# Reading mutations in a minibinder against a bacterial JAB1/MPN/MOV34 protein

The target is a bacterial JAB1/MPN/MOV34 metalloenzyme domain-containing protein, or possibly one domain of it. The binding site spans helices and neighbouring loops, mixing aromatic, aliphatic and charged side chains. All structures and binding effects described here are computed, not measured.

Target sequence: MTARLQLKREDLERIHRQAEAEYPAECCGILTVGAASDLSRVHPCGNIQGRLHHEDPAQYPREPRIAYFIDPKEQFDIISAAERSGGRVSGFYHSHIDCEAYFSDEDKERAMAWDEPAYADAVYFVVSVFAGKIRGSGKAFGWQSESRDFSEVESEIFE

Starting binder, 84 residues: MSETDERFLELIREHKDELREAFRRALEERGGRSMLIRLEWVREVFGDDLDPEEIEDVHFFILKTLFFGYYRKIKRRIAEILSS

Predicted complex (target, then binder):
Amino acid sequence: MTARLQLKREDLERIHRQAEAEYPAECCGILTVGAASDLSRVHPCGNIQGRLHHEDPAQYPREPRIAYFIDPKEQFDIISAAERSGGRVSGFYHSHIDCEAYFSDEDKERAMAWDEPAYADAVYFVVSVFAGKIRGSGKAFGWQSESRDFSEVESEIFE
Amino acid sequence: MSETDERFLELIREHKDELREAFRRALEERGGRSMLIRLEWVREVFGDDLDPEEIEDVHFFILKTLFFGYYRKIKRRIAEILSS
């Protein structure tokens, strides 16, 4: 099974606008698909890393410029709604600030439940914002069962 | 970390074999796509130890830690338990 990102141009632009608007904090969100479609819907989420860092810096030592965290309640609600409608989570996205898109060890750890991916067919989409402006469309990453690691996967943008 | 979180970690440790089996069933029933565990499977694992509201709480605790990354140290503790 090979994950790939499938987005409408307007939804890609929504992600880009979110990323620029939240600069210099990382933005984040969730992607879902319906029962009969592989085209992802975009659910922008709040990045609560700043609040967590303020409240518990020992547990959350990074500021929102270099880290993100989706509110667990928000994430639960979006995932639950998708499954109730016969769909599922298709991916997640976040932005990097003044840095190229890559899939970090922290990103990989978050994507794993423990020794298996939490969502084996999910796409993780990373966009780069330099000085408040999007740079490139972004890079998508997915789990590769044969290598047991994440690697870049295809993106398909629909007009 | 709250006293409730520590209690849930102890219950997970006590029921690790049953919880591992619930995750295996979740993965199988979803065709290998996800280990996302449902409330009903959590109820099967912990129902003798917890009342219904606590079942919902431990379900959310498992999701927010293992799947959503809340409290990385807790996630790693649960991962160690389930990998043992």

On the target, Pro72, Phe76, Ile79 and Glu83 form a helical face, while Gln59, Tyr60 and the stretch from Met112 to Asp121 lie in loops. Every mutation is in the binder, and each trial is compared with the parent, the best design up to that point.

## Trial 1: Phe23→Tyr, Met35→Arg, Phe60→His

What happens when three hydrophobic side chains become more polar?

Result: The variant scores below the parent and is dropped. In helix 3, Phe60 rests against target Pro72, Lys73 and Phe76, whereas histidine only grazes Pro72. Tyr23 in helix 1 still meets target Trp114, and loop residue Arg35 adds a salt bridge to target Asp115. Lost packing at position 60 is a plausible cause, though it is not isolated.

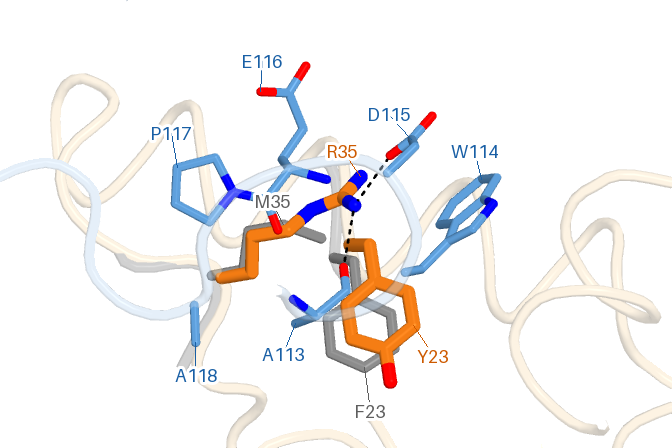
Met35→Arg and Phe23→Tyr near target Trp114 and Asp115, with old side chains gray, new ones orange and target residues blue. Dashes in these pictures mark polar contacts in a single prediction; the text goes by what most predictions agree on, which may be fewer bonds.

## Trial 2: Arg72→Pro

How does proline fare at the start of helix 4?

Result: Predicted affinity is about the same, and the parent stays. Arginine's salt bridge to target Glu109 gives way to proline packing against target Gln59, and the two may roughly offset each other.

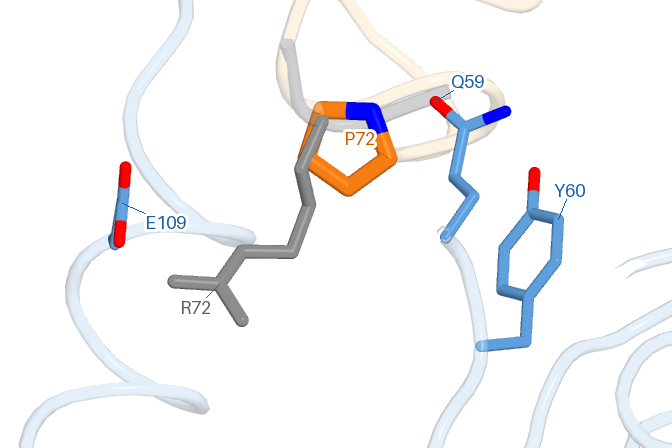
Arg72→Pro with target Gln59, Tyr60 and Glu109.

## Trial 3: Ser34→Leu, Phe68→Thr, Ser83→Met

What follows from enlarging two serines and shrinking an aromatic residue?

Result: The variant is far less likely to bind, by the model, and is discarded. In the parent, Phe68 in helix 3 covers target Pro72, Gln75, Phe76 and Ile79. Loop residue Ser34 hydrogen-bonds to the backbone of target Ala118, and Ser83 in helix 4 brushes target Trp114. The variant cannot be placed reliably, so blaming the missing ring is only a guess.

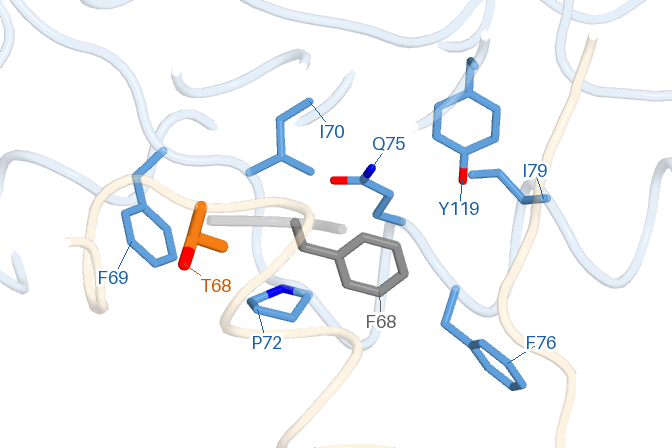
Phe68→Thr with target Pro72, Gln75, Phe76 and Ile79.

## Trial 4: Phe23→Tyr, Arg33→Phe, Leu82→Arg

What if a loop loses a charge, helix 4 gains one and helix 1 gains a hydroxyl?

Result: Predicted affinity falls sharply, so the parent stands. Its Phe23 and Leu82 both touch target Trp114, while Arg33 pairs with target Asp121. Removing that pair or putting a charge in leucine's place could be costly, but the variant's position is too uncertain to tell.

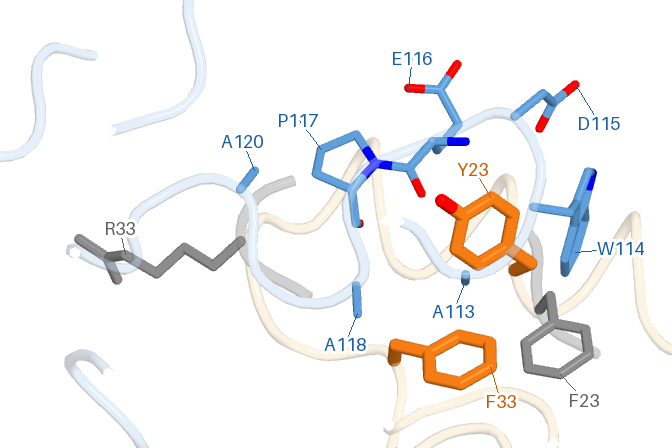
Arg33→Phe and Phe23→Tyr, with the variant laid onto the parent's pose near target Trp114 and Ala120.

## Trial 5: Lys64→Met

Does an uncharged side chain of similar length matter in helix 3?

Result: The variant scores above the parent and replaces it. Both residues lie against target Pro72, whose nonpolar ring may suit methionine in this setting. Nearby, binder Tyr70 gains a hydrogen bond to the backbone of target Ile70 and binder Tyr71 loses one to target Tyr60, so the benefit could be indirect.

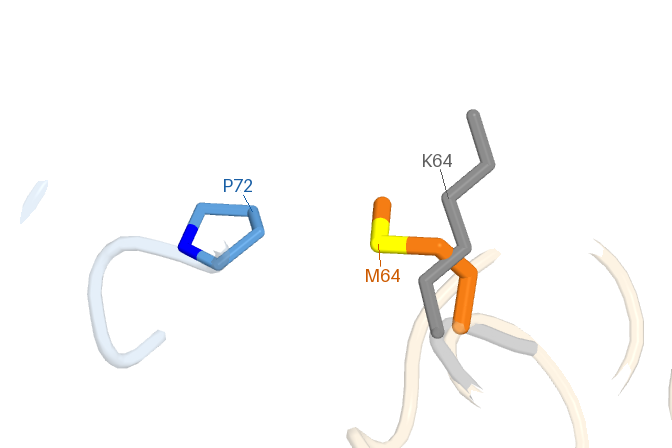
Lys64→Met beside target Pro72.

## Trial 6: Tyr70→Glu

What comes of trading a loop aromatic for an acid?

Result: The variant is predicted to bind worse and is not kept. Glutamate still touches target Phe69 and forms a salt bridge with target Arg110, but gives up tyrosine's packing on target Pro72 and hydrogen bond to target Ile70. The charge pair apparently does not repay those losses.

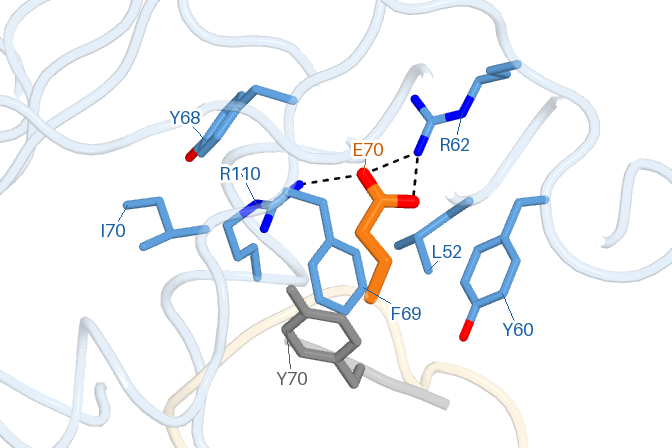
Tyr70→Glu with target Phe69, Ile70 and Arg110.

## Trial 7: Arg33→Asp, Phe68→Met, Tyr70→Trp

How does a charge reversal combine with two hydrophobic replacements?

Result: The variant scores far below the parent, which stays. Asp33 pairs with target Arg88 but now faces a like charge in target Asp121, arginine's former partner. Met68 keeps phenylalanine's neighbours. Trp70 reaches target Ile48 and Leu52 but loses the bond to Ile70, and binder Ser34 loses its bond to target Ala118. These mixed changes single out no cause.

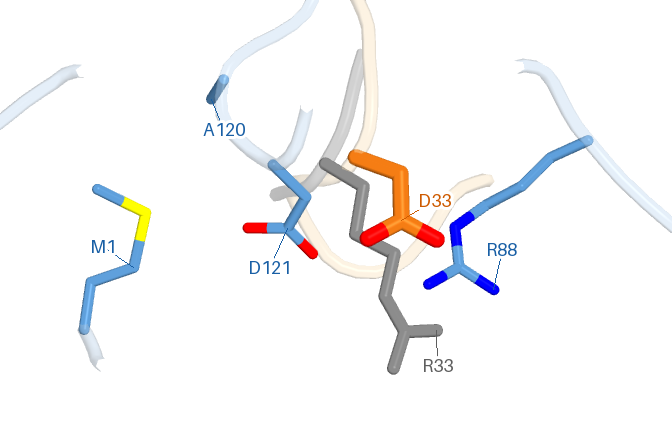
Arg33→Asp with target Arg88, Ala120 and Asp121.

## Trial 8: Met35→Arg

What does this loop mutation do on its own?

Result: Predicted affinity is essentially unchanged, and methionine stays. Arginine keeps the packing against target Trp114 and Glu116 and adds a salt bridge to Asp115, while contacts with target Ala113 and Ala118 lapse. Its long, flexible chain seems an adequate substitute, hinting that the other mutations drove the loss in trial 1.

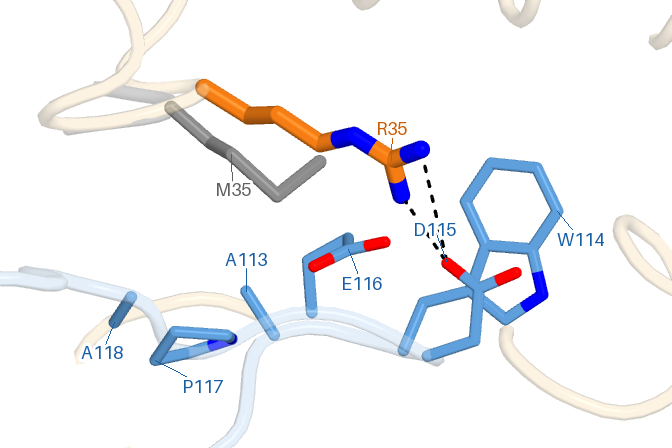
Met35→Arg beside target Trp114, Asp115 and Glu116.

## Trial 9: Phe67→Leu, Phe68→Val, Arg76→Pro

What if two rings in helix 3 become aliphatic and proline enters helix 4?

Result: Predicted affinity falls steeply, and the mutations are dropped. Leu67 still meets target Ala118, but Val68 retains only target Gln75, losing Pro72 and Phe76. Pro76 gives up the salt bridge to target Glu109 and, lacking a backbone amide hydrogen, may also strain its helix. Any of these effects could contribute.

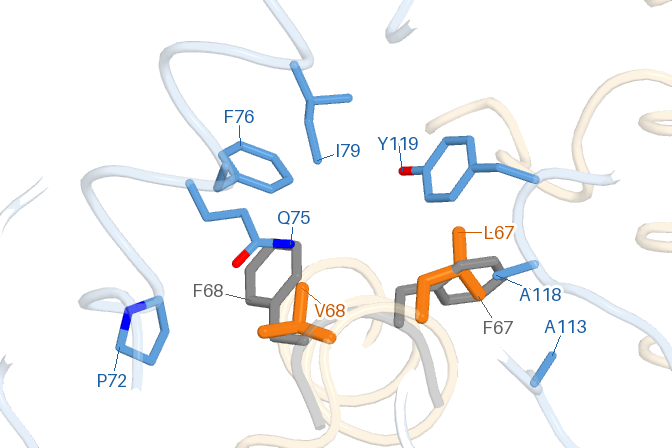
Phe68→Val and Phe67→Leu with target Pro72, Gln75, Phe76 and Ala118.

## Trial 10: Arg33→Asp, Ser34→Arg, Arg72→Lys

How does the design respond to rearranged loop charges and a conservative swap in helix 4?

Result: It is predicted to bind far worse, so the parent remains. Arg33's salt bridge to target Asp121 disappears, as do the loop's hydrogen bonds to the target backbone at Ala118 and Ala120. Lys72 keeps a salt bridge to target Glu106 but not Glu109. The loop's near detachment looks like the larger problem.

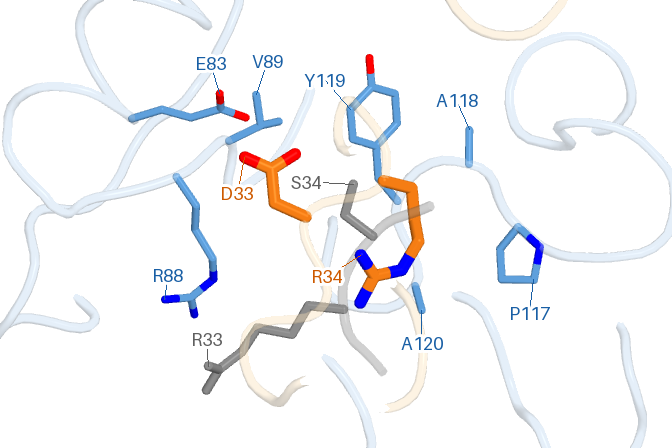
Arg33→Asp and Ser34→Arg near target Glu83, Ala118 and Tyr119, with the parent laid onto the new pose.

## Trial 11: Ser34→Val, Met35→Ala, Gly69→Trp

What is the effect of redistributing bulk across two loops?

Result: The variant scores far below the parent and is set aside. Ala35 loses methionine's packing on target Ala113, Trp114 and Glu116, along with the backbone hydrogen bond to Ala118. Val34 finds target Tyr119, and Trp69 lies against target Phe69, Glu106 and Arg110, but these additions seem not to compensate.

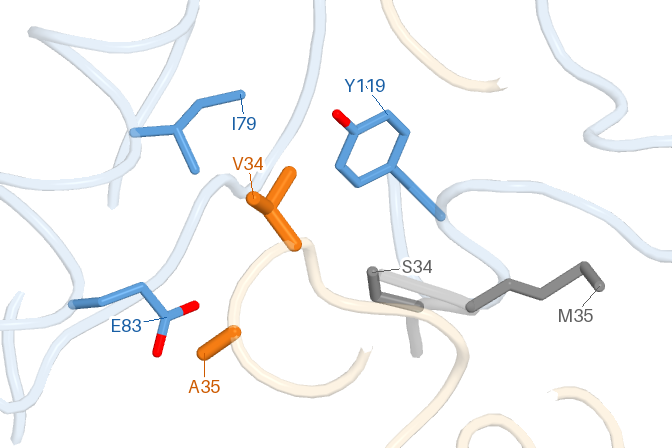
Met35→Ala and Ser34→Val near target Ile79, Glu83 and Tyr119, with the parent laid onto the new pose.

## Trial 12: Leu27→Ser, Phe67→Ile, Tyr71→Glu

What happens when a leucine and two aromatics give way to smaller residues?

Result: Predicted affinity rises, and all three mutations carry forward. Loop residue Tyr71 only skims the target, whereas glutamate hydrogen-bonds to target Tyr60 and packs against Tyr60 and Phe69. Position 67 moves from target Ala118 to Tyr119, and binder Leu36 settles against target Ile79 and Tyr119. Position 27 in helix 1 has no lasting contact either way. A closer fit at both tyrosines may explain the gain, but no mutation can be credited alone.

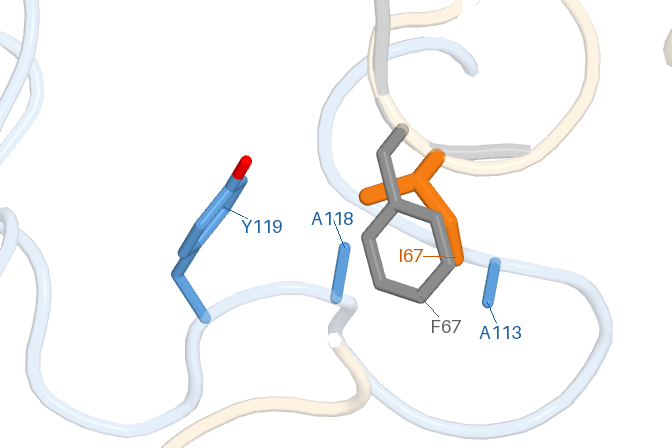
Phe67→Ile with target Ala113, Ala118 and Tyr119.

## Trial 13: Met35→Phe

How does a ring compare with a flexible hydrophobic chain here?

Result: The variant is far less likely to bind, by the model, and methionine is retained. Phenylalanine loses the packing on target Ala113 and Trp114 and the backbone bond to Ala118, which it now scarcely reaches. Since arginine is tolerated in trial 8, a long, flexible shape probably matters more than hydrophobicity alone.

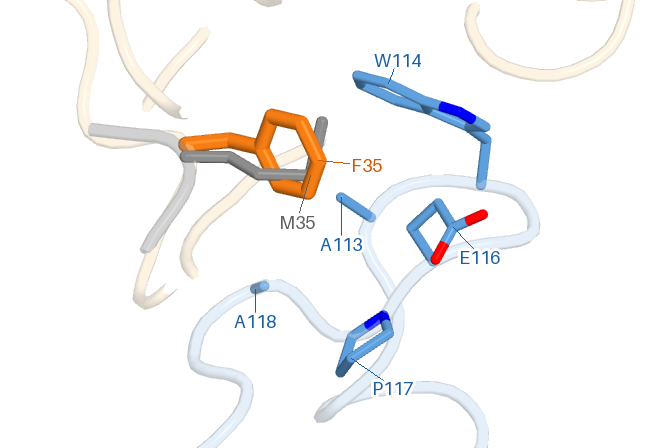
Met35→Phe with target Ala113, Trp114 and Ala118.

## Trial 14: Phe23→Val, Arg33→Tyr, Met35→His

What if helix 1 loses a ring and the following loop gains two?

Result: The variant is predicted to bind worse and is dropped. The binder shifts, with Val23 touching target Ala113 and Glu116 as well as Trp114. Tyr33 leaves target Arg88, Ala120 and Asp121 for Ile79 and Tyr119, and His35 has no stable partner. Binder Arg30 also loses its salt bridge to target Glu83. The new arrangement seems a poorer substitute for the loop's original hold.

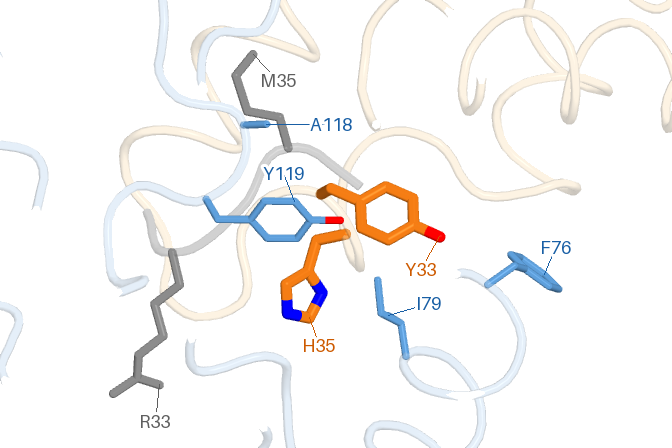
Arg33→Tyr and Met35→His near target Ile79 and Tyr119, with the parent laid onto the new pose.

## Trial 15: Glu71→Asp

Does shortening an acid by one methylene group matter?

Result: Predicted affinity falls sharply, so glutamate stays. Aspartate hydrogen-bonds to target Gln59 but loses target Tyr60 and Phe69. Farther away, binder Leu36 comes off target Ile79 and Tyr119. With the charge unchanged, reach is the likely difference.

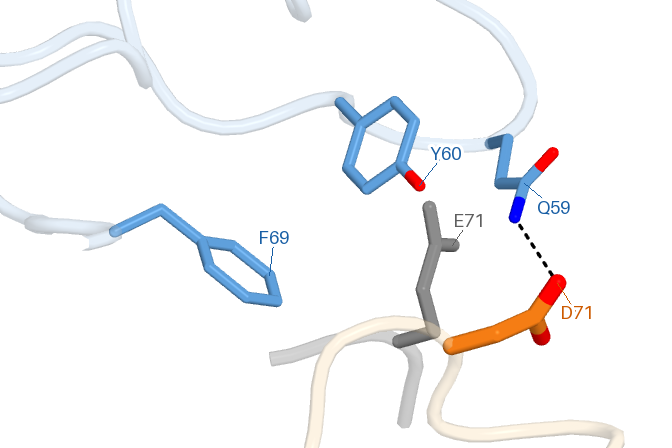
Glu71→Asp with target Gln59, Tyr60 and Phe69.

## Trial 16: Met64→Lys, Arg72→Pro, Lys73→Arg

What follows from restoring lysine in helix 3 while altering the start of helix 4?

Result: The variant scores above the parent, and all three mutations are kept. Pro72 trades salt bridges with target Glu106 and Glu109 for packing on Gln59 and Tyr60, and removes a positive charge near target Arg62. Arg73 lies against target Gln59 and makes a backbone hydrogen bond to it, where lysine has no steady partner. Lys64 hardly reaches target Pro72. Alone, Arg72→Pro is neutral and Met64 is favored on the starting design, so the gain may reflect Arg73 or the changed surroundings.

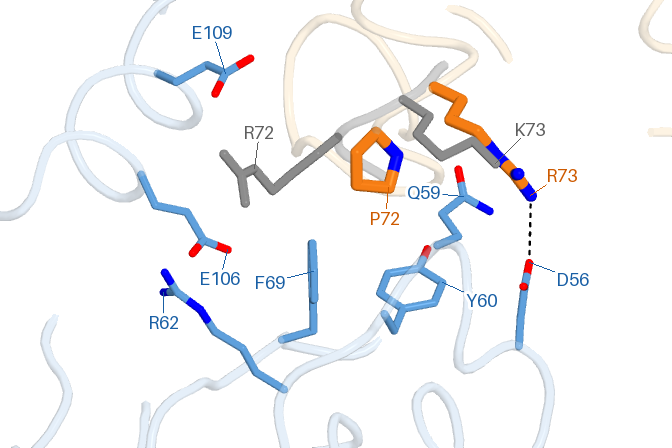
Arg72→Pro and Lys73→Arg with target Gln59, Tyr60, Arg62 and Glu109.

## Trial 17: Arg33→Ala, Leu36→Lys, Ile67→Trp

What comes of moving a positive charge along the loop and adding bulk to helix 3?

Result: The variant is predicted to bind far worse, and the parent stands. Ala33 loses target Arg88, Ala120 and Asp121, while Lys36 leaves target Ile79 and Tyr119, a surface that probably suits leucine better than a charge. Trp67 meets target Ala113 and Ala118 instead of Tyr119. Binder Met35 moves over to target Phe76 and Ile79, suggesting that the loop is displaced.

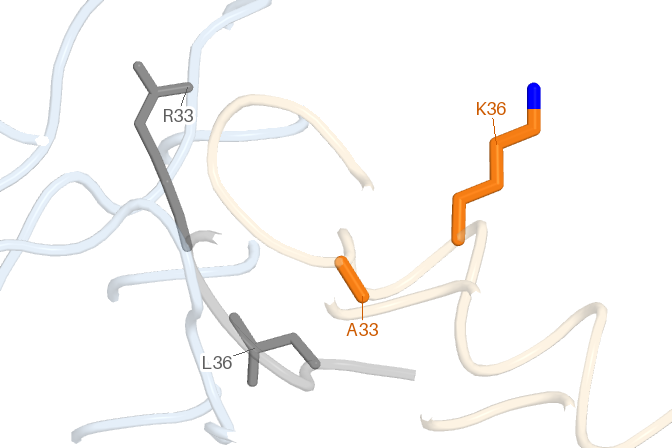
Arg33→Ala and Leu36→Lys, with the parent laid onto the new pose and no target residue close enough to draw.

## The final design

The best design comes from trial 16. It carries Leu27→Ser, Phe67→Ile, Tyr71→Glu, Arg72→Pro and Lys73→Arg, with position 64 back to lysine. It is predicted to bind far better than the starting design, and its interface is modelled with confidence.

Final sequence: MSETDERFLELIREHKDELREAFRRASEERGGRSMLIRLEWVREVFGDDLDPEEIEDVHFFILKTLIFGYEPRIKRRIAEILSS

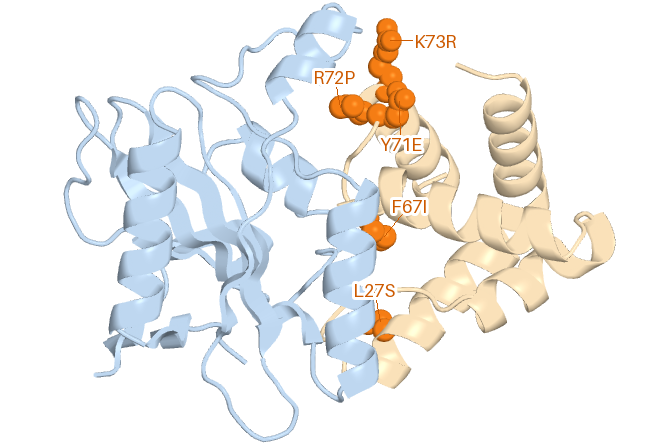
The final complex, with the target pale blue, the binder pale orange and side chains that differ from the start as orange spheres.

## What this target wants from a binder

The predictions favor a binder loop that hydrogen-bonds to the backbone of target Ala118 and Ala120, with arginine at binder position 33 and a long, flexible side chain at 35, either methionine or arginine.

They also favor broad hydrophobic coverage. Binder Phe23, Leu66, Ala79 and Leu82 gather around target Trp114, and binder Leu36 and Ile67 meet target Tyr119. Binder Phe60, Leu63 and Phe68 cover the helical face around target Phe76, with binder Tyr70 against target Leu52 and Pro72.

At target Gln59 and Tyr60, the favored arrangement is glutamate at binder position 71, followed by proline and arginine. Binder Arg30 and Arg76 supply positive partners for target Glu83 and Glu109, and binder Lys75 hydrogen-bonds to the target backbone.

The clearest things to avoid, each predicted from a single mutation, are phenylalanine at binder position 35, glutamate at 70 and aspartate at 71. Replacing binder Arg33, Ser34 or Phe68 also accompanies lower predicted affinity every time, although those positions are only tested alongside other mutations.